# Designing a minibinder against LpqN

A glutamate on a helix of the Intrasporangium lipoprotein LpqN stood out at this site, with both charged and aromatic side chains of the starting minibinder gathered around it. All structures and binding effects described here were computed, not measured.

Target sequence (possibly a single domain): MPVDAADAVLGRSGTYSVLPPAGWGEATDAVGAVPGIDLVLMSSEKAAGFNTNLVIHVAPGDAALLATELATGREELADLGRTVSDAPGVTVGGVRATGFTTSFSQQGVEVVARSYGVHHDSHVYLLTLSSGTTASTQAAADFAEILESWTWT

Starting binder, 68 residues: DDDDDDDDEDEATGLLFLILYSIYIAFMAANGKSPEEIYEIYQDMLAAYRRFRRERRRRRREREEERR

A model of the two together, with the target as the first chain:
Amino acid sequence: MPVDAADAVLGRSGTYSVLPPAGWGEATDAVGAVPGIDLVLMSSEKAAGFNTNLVIHVAPGDAALLATELATGREELADLGRTVSDAPGVTVGGVRATGFTTSFSQQGVEVVARSYGVHHDSHVYLLTLSSGTTASTQAAADFAEILESWTWT
Amino acid sequence: DDDDDDDDEDEATGLLFLILYSIYIAFMAANGKSPEEIYEIYQDMLAAYRRFRRERRRRRREREEERR
């Protein structure tokens, strides 16, 4: 635990920062050269067989691009036969965001993912929170904590 | 001359890909995968996603032609 100070982590884009919840850490470097992945936060301990995590993807874009990406994503999930349901709305740095939820089974682990799109200035942000299905209430609480700390820079 | 590799890789990474990759990041971290192994999985998933999107685009164009 030698790291001290603010604990805040900055997205690779430099446009925002957040505070990871207790027991979470930054895992962005694990995915190194993946284009557009801006920040990865991950719980160090499993809950319901899965490390809860948040992946943030950033790309240049406007509100129209965001709407298209969200619609395309829902269509693609439907084409794969996945169930898609609405997720509760959230606020990200003062910006209202709606999202959707889908579920997967991965190697015997039931996983739920919640995805949200945000347009701010000249960028589109896609946030995906993933957790074990039975840990989803705690994951939502941790996500809310991250979002409360969200600061545009 | 239908060139559907036009720039869809250069545009935004699709939301479906992000969801699937996010799940795999957690699994890879839990299993101690090497950085090279993680990058190979990324490349395989991206190639599969590009194929999926190309097929979807082809089917949509066919439906549009049928609807005249």

That glutamate was the target's E76, which the binder met largely through helix 3. Binder helix 2 lay across a mostly hydrophobic surface of target strands and helices. Each round made substitutions in the running best and was compared with it.

## Round 1: F52R, R56Q, R60K

In binder helix 3, F52 packed on the target's E76 and L80, R56 formed salt bridges with E75, E76 and D79, and R60 grazed E75. The variant ranked about the same, so the start was kept. R52 only brushed L80, Q56 hydrogen-bonded to D79, and K60 made no lasting contact. New hydrogen bonds from helix 2 may have offset the losses.

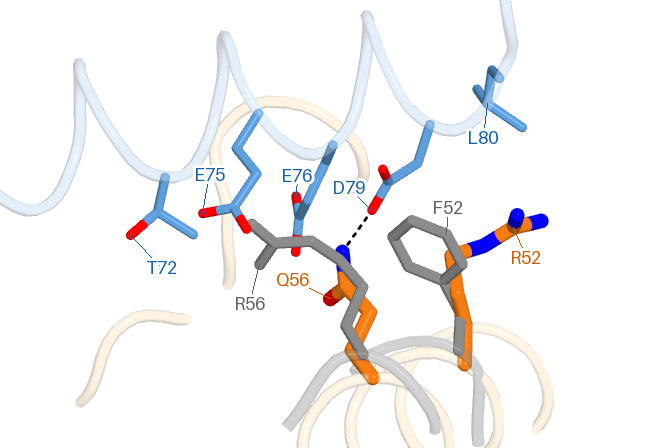
R56Q and F52R near target E75, E76, D79 and L80, with old side chains gray, new ones orange and target residues blue. Throughout, dashed lines are the polar contacts of just the one model drawn; the text follows the consensus of the predictions, so the two can differ.

## Round 2: A26V

A26, in helix 2, rested on the target's F50. Valine left predicted affinity essentially unchanged and was not adopted. It reached target M42 and N53, but binder A29 lost M42 and I23 lost F50, suggesting an even trade.

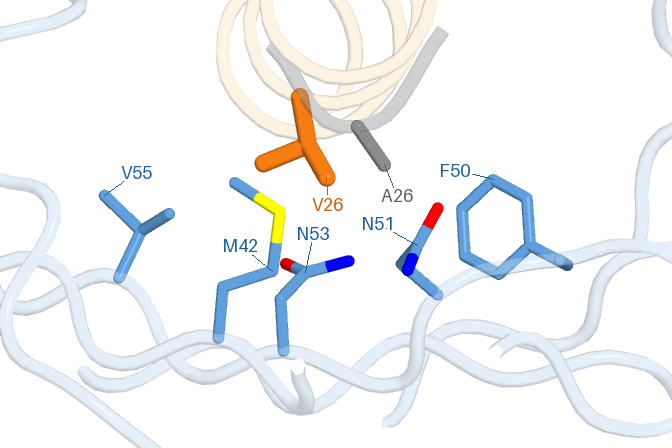
A26V among target M42, F50 and N53.

## Round 3: F27E

The helix 2 residue F27 lay against Q107 in a target loop. The substitution was predicted to strengthen binding and became the running best. E27 scarcely touched Q106 and Q107, while binder L15 gained target E69 and L70 and other packing shifted. A polar residue may suit this glutamine-lined edge better than a ring.

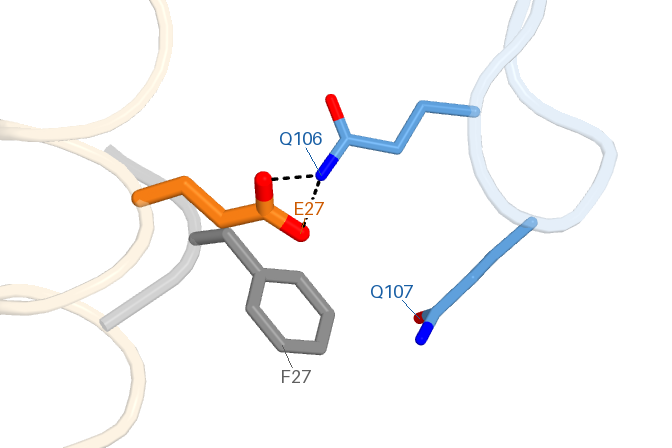
F27E beside target Q106 and Q107.

## Round 4: A12R, L15V, L18K

Loop residue A12 had no stable contact. In helix 2, L15 packed on target E69, L70, G73, F100 and L126, and L18 on H57 and L126. This design ranked better and was carried forward. R12 just reached L65 and E69, V15 kept most of leucine's packing, and K18 kept the same partners. Positive charge near the acidic E69 may have helped, though no substitution was tested alone.

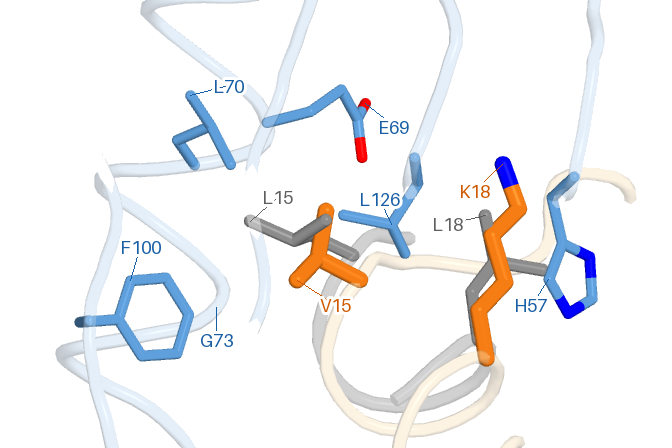
L15V and L18K with target H57, E69, L70 and L126.

## Round 5: A26Y

Binder A26 now sat against the target's N53. With tyrosine the modelled interaction got weaker, and alanine stayed. Y26 packed on M42 as well as N53, so the contacts did not explain the decline.

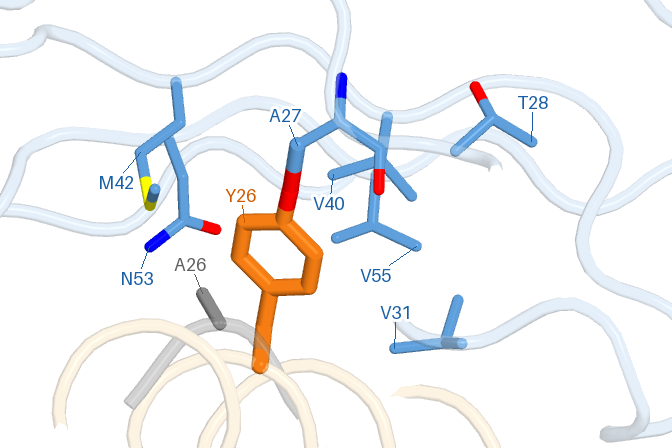
A26Y near target M42, N53 and V55.

## Round 6: R53Y

R53, in helix 3, formed a salt bridge with target E76. Predicted affinity was lower for the variant, which was dropped. Y53 hardly touched the glutamate, and losing the charge pair probably contributed.

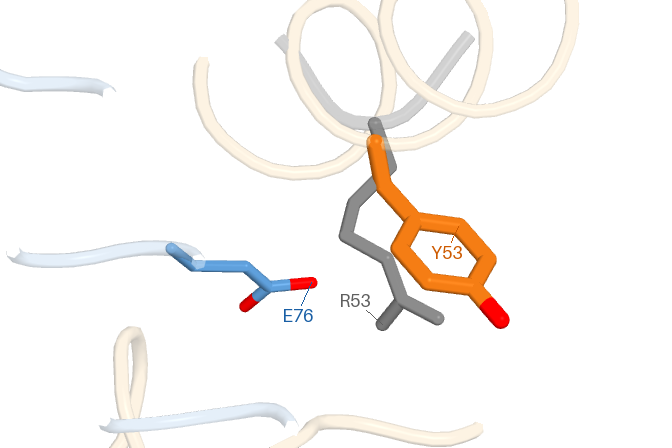
R53Y next to target E76.

## Round 7: A29I

A29, late in helix 2, made only glancing contact with the target's A30 and M42. The isoleucine variant was expected to be a stronger binder and took over as the running best. I29 packed on both residues, apparently filling hydrophobic space that a methyl group could not.

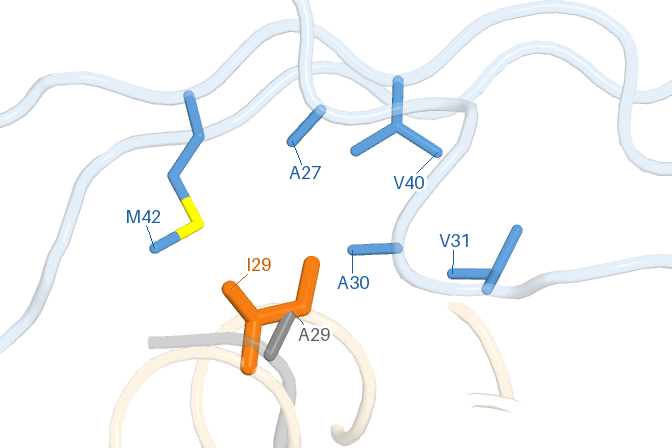
A29I with target A27, A30 and M42.

## Round 8: A30V, P35K, R53F

Binder A30 brushed target M42 and N51, binder P35 skimmed the target's D29 to G32, and R53 paired with E76. The ranking hardly moved, and none of the three was kept. V30 packed on M42, K35 on G32 and F53 on E76. That packing may have compensated for the lost salt bridge.

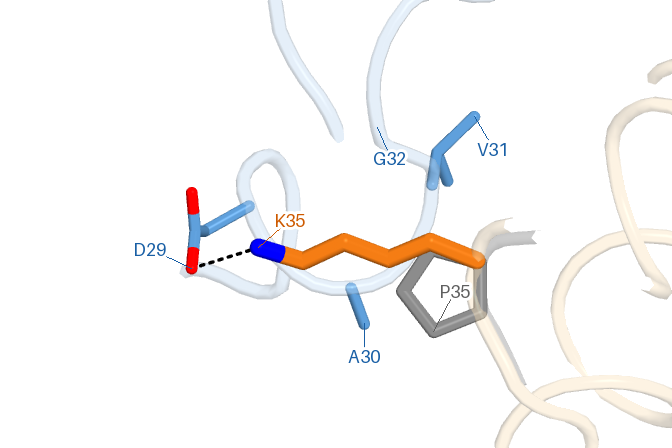
P35K alongside target D29, A30, V31 and G32.

## Round 9: A26Y

Tyrosine again replaced A26, which touched target N53, this time with I29 in the binder. Predicted binding held steady, as did the running best. Y26 packed on M42, F50 and N51 and hydrogen-bonded to N51. However, I29 lost M42 and R53 lost its salt bridge, perhaps cancelling the gain.

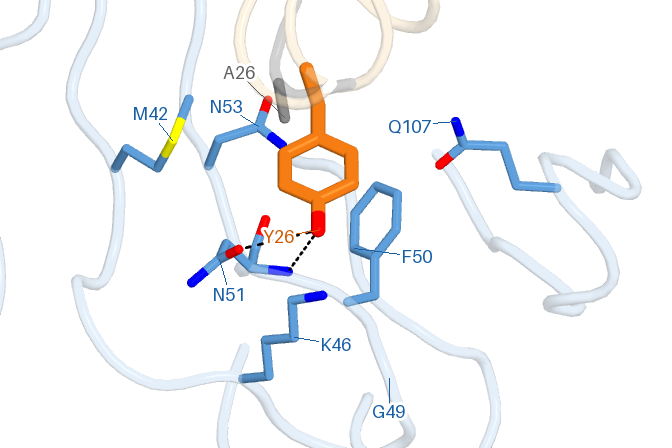
A26Y among target M42, F50 and N51.

## Round 10: Y24L, Y42N, Y49R

Y24 in helix 2 leaned on target Q106. In helix 3, Y42 covered V34 and P35 of a target loop, and Y49 packed on and hydrogen-bonded to E76. The design ranked far worse and was discarded. L24 nearly lost Q106, N42 held only V34, and R49 found no steady partner despite its charge. The rings likely supplied packing that their replacements could not, but individual costs were unresolved.

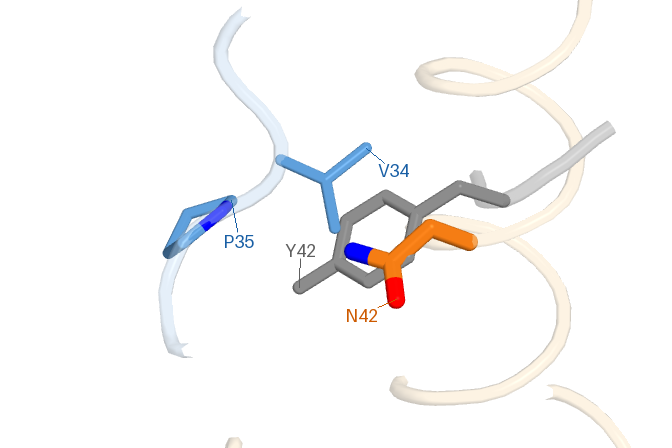
Y42N beside target V34 and P35.

## Round 11: Y21F, I23L, K33S

Along helix 2, Y21 packed on target V34 and I37, and I23 on F104 and A113; loop residue K33 had no regular partner. Predicted affinity was higher, making this the running best. F21 kept both contacts, L23 kept F104, and S33 remained free. Removing a hydroxyl beside hydrophobic residues might have helped, but the contacts offered no clear explanation.

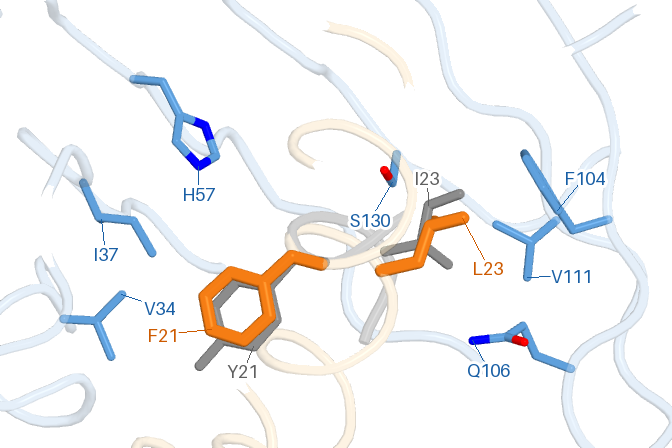
I23L and Y21F with target V34, I37 and F104.

## Round 12: L16N, P35L, I38F

L16 in helix 2 nestled against target E76, L77 and L80, while P35 and I38 in helix 3 touched the target's A30 and V31, respectively. Together the substitutions were predicted to weaken binding and were rejected. N16 hydrogen-bonded to E76 but lost L80, L35 stayed on A30, and F38 touched both A30 and V31. A polar amide plausibly fitted poorly beside the target's leucines.

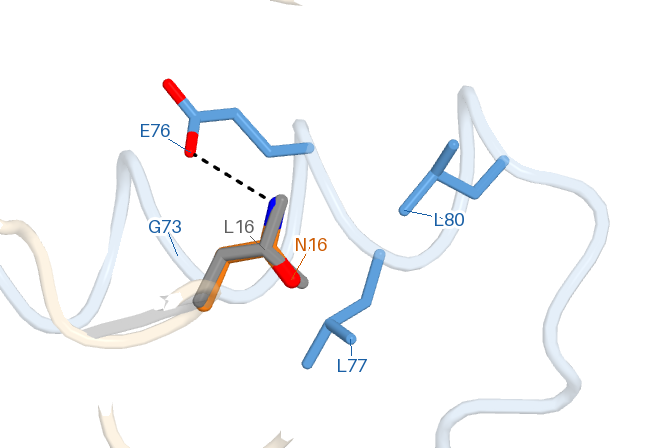
L16N near target E76, L77 and L80.

## Round 13: A26Y

In the current binder, A26 only just reached target M42 and N53. The tyrosine version ranked worse and was set aside. Y26 packed on M42, F50 and N51 and hydrogen-bonded to K46 and N51, but binder E27 lost F50 and Q106. The ring may have gained contacts at its neighbor's expense.

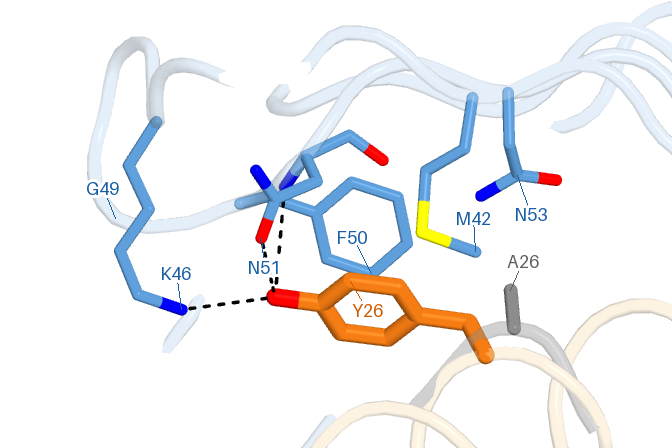
A26Y with target M42, K46, F50 and N51.

## Round 14: F52W

Binder F52 rested on target E76 and L80. Tryptophan made no real difference to the modelled interaction, so phenylalanine remained. W52 added D79, but the extra surface seemed to offer little at this acidic edge.

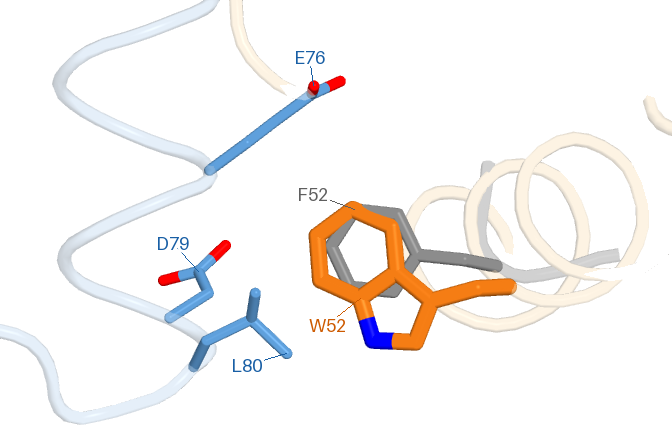
F52W against target E76, D79 and L80.

## Round 15: L16W, L23E, Y42M

Binder L16 packed on target E76, L77 and L80, L23 on F104, and Y42 on V34 and P35. The result was expected to be a much weaker binder and was not retained. W16 added a hydrogen bond to E76 and E23 a salt bridge with R82, but M42 of the binder lost the target's P35. Binder I19 and L20 both left F104, suggesting that added bulk or charge disturbed the hydrophobic center.

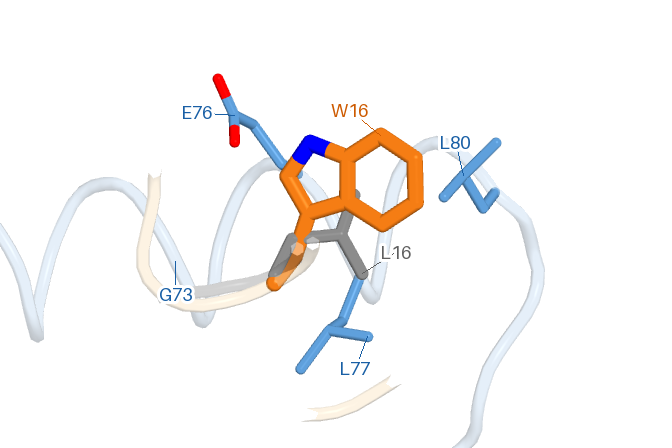
L16W among target G73, E76, L77 and L80.

## Round 16: V15S, E27D, F52H

V15 filled the space between target E69, L70, G73, F100 and L126. E27 lay on F50 and Q106, and F52 on E76 and L80. Predicted affinity fell sharply, leaving the running best in place. S15 made just a hydrogen bond to the E69 backbone, D27 grazed Q106 and Q107, and H52 lost steady contact. Lost packing was the likely cause, perhaps most at position 15, since round 1 had tolerated replacing F52.

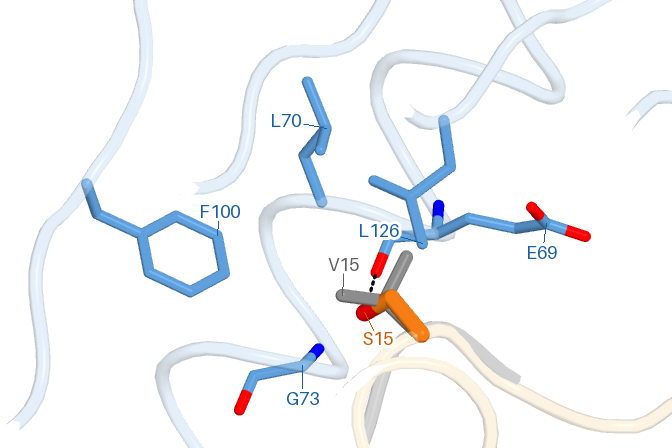
V15S with target E69, L70, F100 and L126.

## Round 17: E27N

Binder E27 packed on target F50 and Q106. Asparagine ranked level with it and was not taken up. N27 hydrogen-bonded to Q107 instead, implying that the position did not need a negative charge.

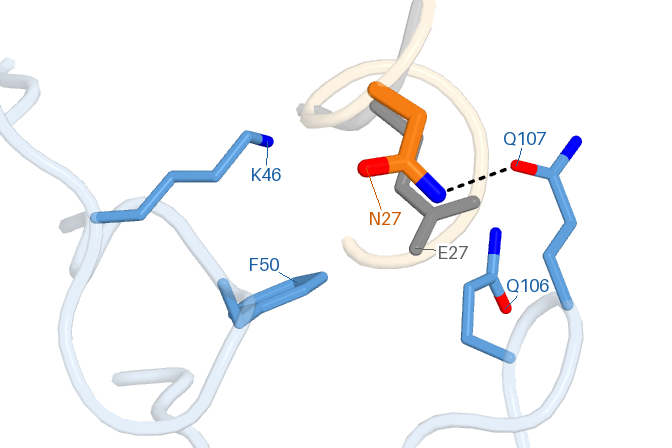
E27N near target F50, Q106 and Q107.

## Round 18: R12H, K18N, I19W

R12 touched target L65 and formed a salt bridge with E69, K18 lay on H57 and L126, and I19 packed on F100, F104 and S115. The modelled interaction got much weaker, and the variant was abandoned. H12 lost the salt bridge, and N18 hydrogen-bonded to H57 but lost L126. W19 moved onto L77, T102 and A113 while keeping F104, which binder L20 lost. Crowding and the missing charge pair may both have mattered.

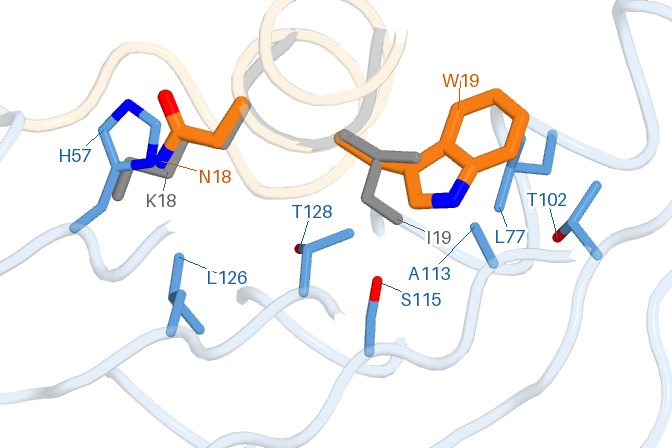
I19W and K18N with target H57, L77, T102, A113 and L126.

## The best design and what the target favors

The round 11 design was the overall best, ranking far better than the start with a confidently predicted interface. It carried A12R, L15V, L18K, Y21F, I23L, F27E, A29I and K33S.

Final sequence: DDDDDDDDEDERTGVLFKILFSLYIAEMIANGSSPEEIYEIYQDMLAAYRRFRRERRRRRREREEERR

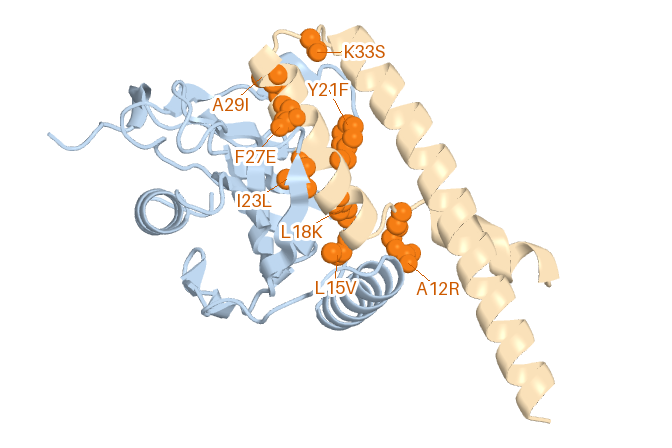
The final complex, with the target pale blue, the binder pale orange and side chains that differ from the start as orange spheres.

The predictions favored a hydrophobic face on binder helix 2: medium-sized aliphatic residues at 15, 16, 19, 20 and 23 against target L70, L77, L80, F100, F104 and L126, a ring at 21 against V34 and I37, and isoleucine at 29 against A30 and M42. Position 27 did better with glutamate than phenylalanine, and asparagine served about as well.

Around this core, the favored design had arginines at 12, 53 and 56 facing the target's acidic E69, E75, E76 and D79, although some of these salt bridges could be traded away. It also had lysine at 18 over H57 and L126, and tyrosines at 42 and 49 on the V34–P35 loop and E76.

The predictions argued against polar residues at 15, 16 or 23, tryptophan at 16 or 19, and removing the tyrosines at 24, 42 and 49 together, though all of this evidence came from combined substitutions. Enlarging position 26 never helped, and new hydrogen bonds generally did not repay lost hydrophobic packing.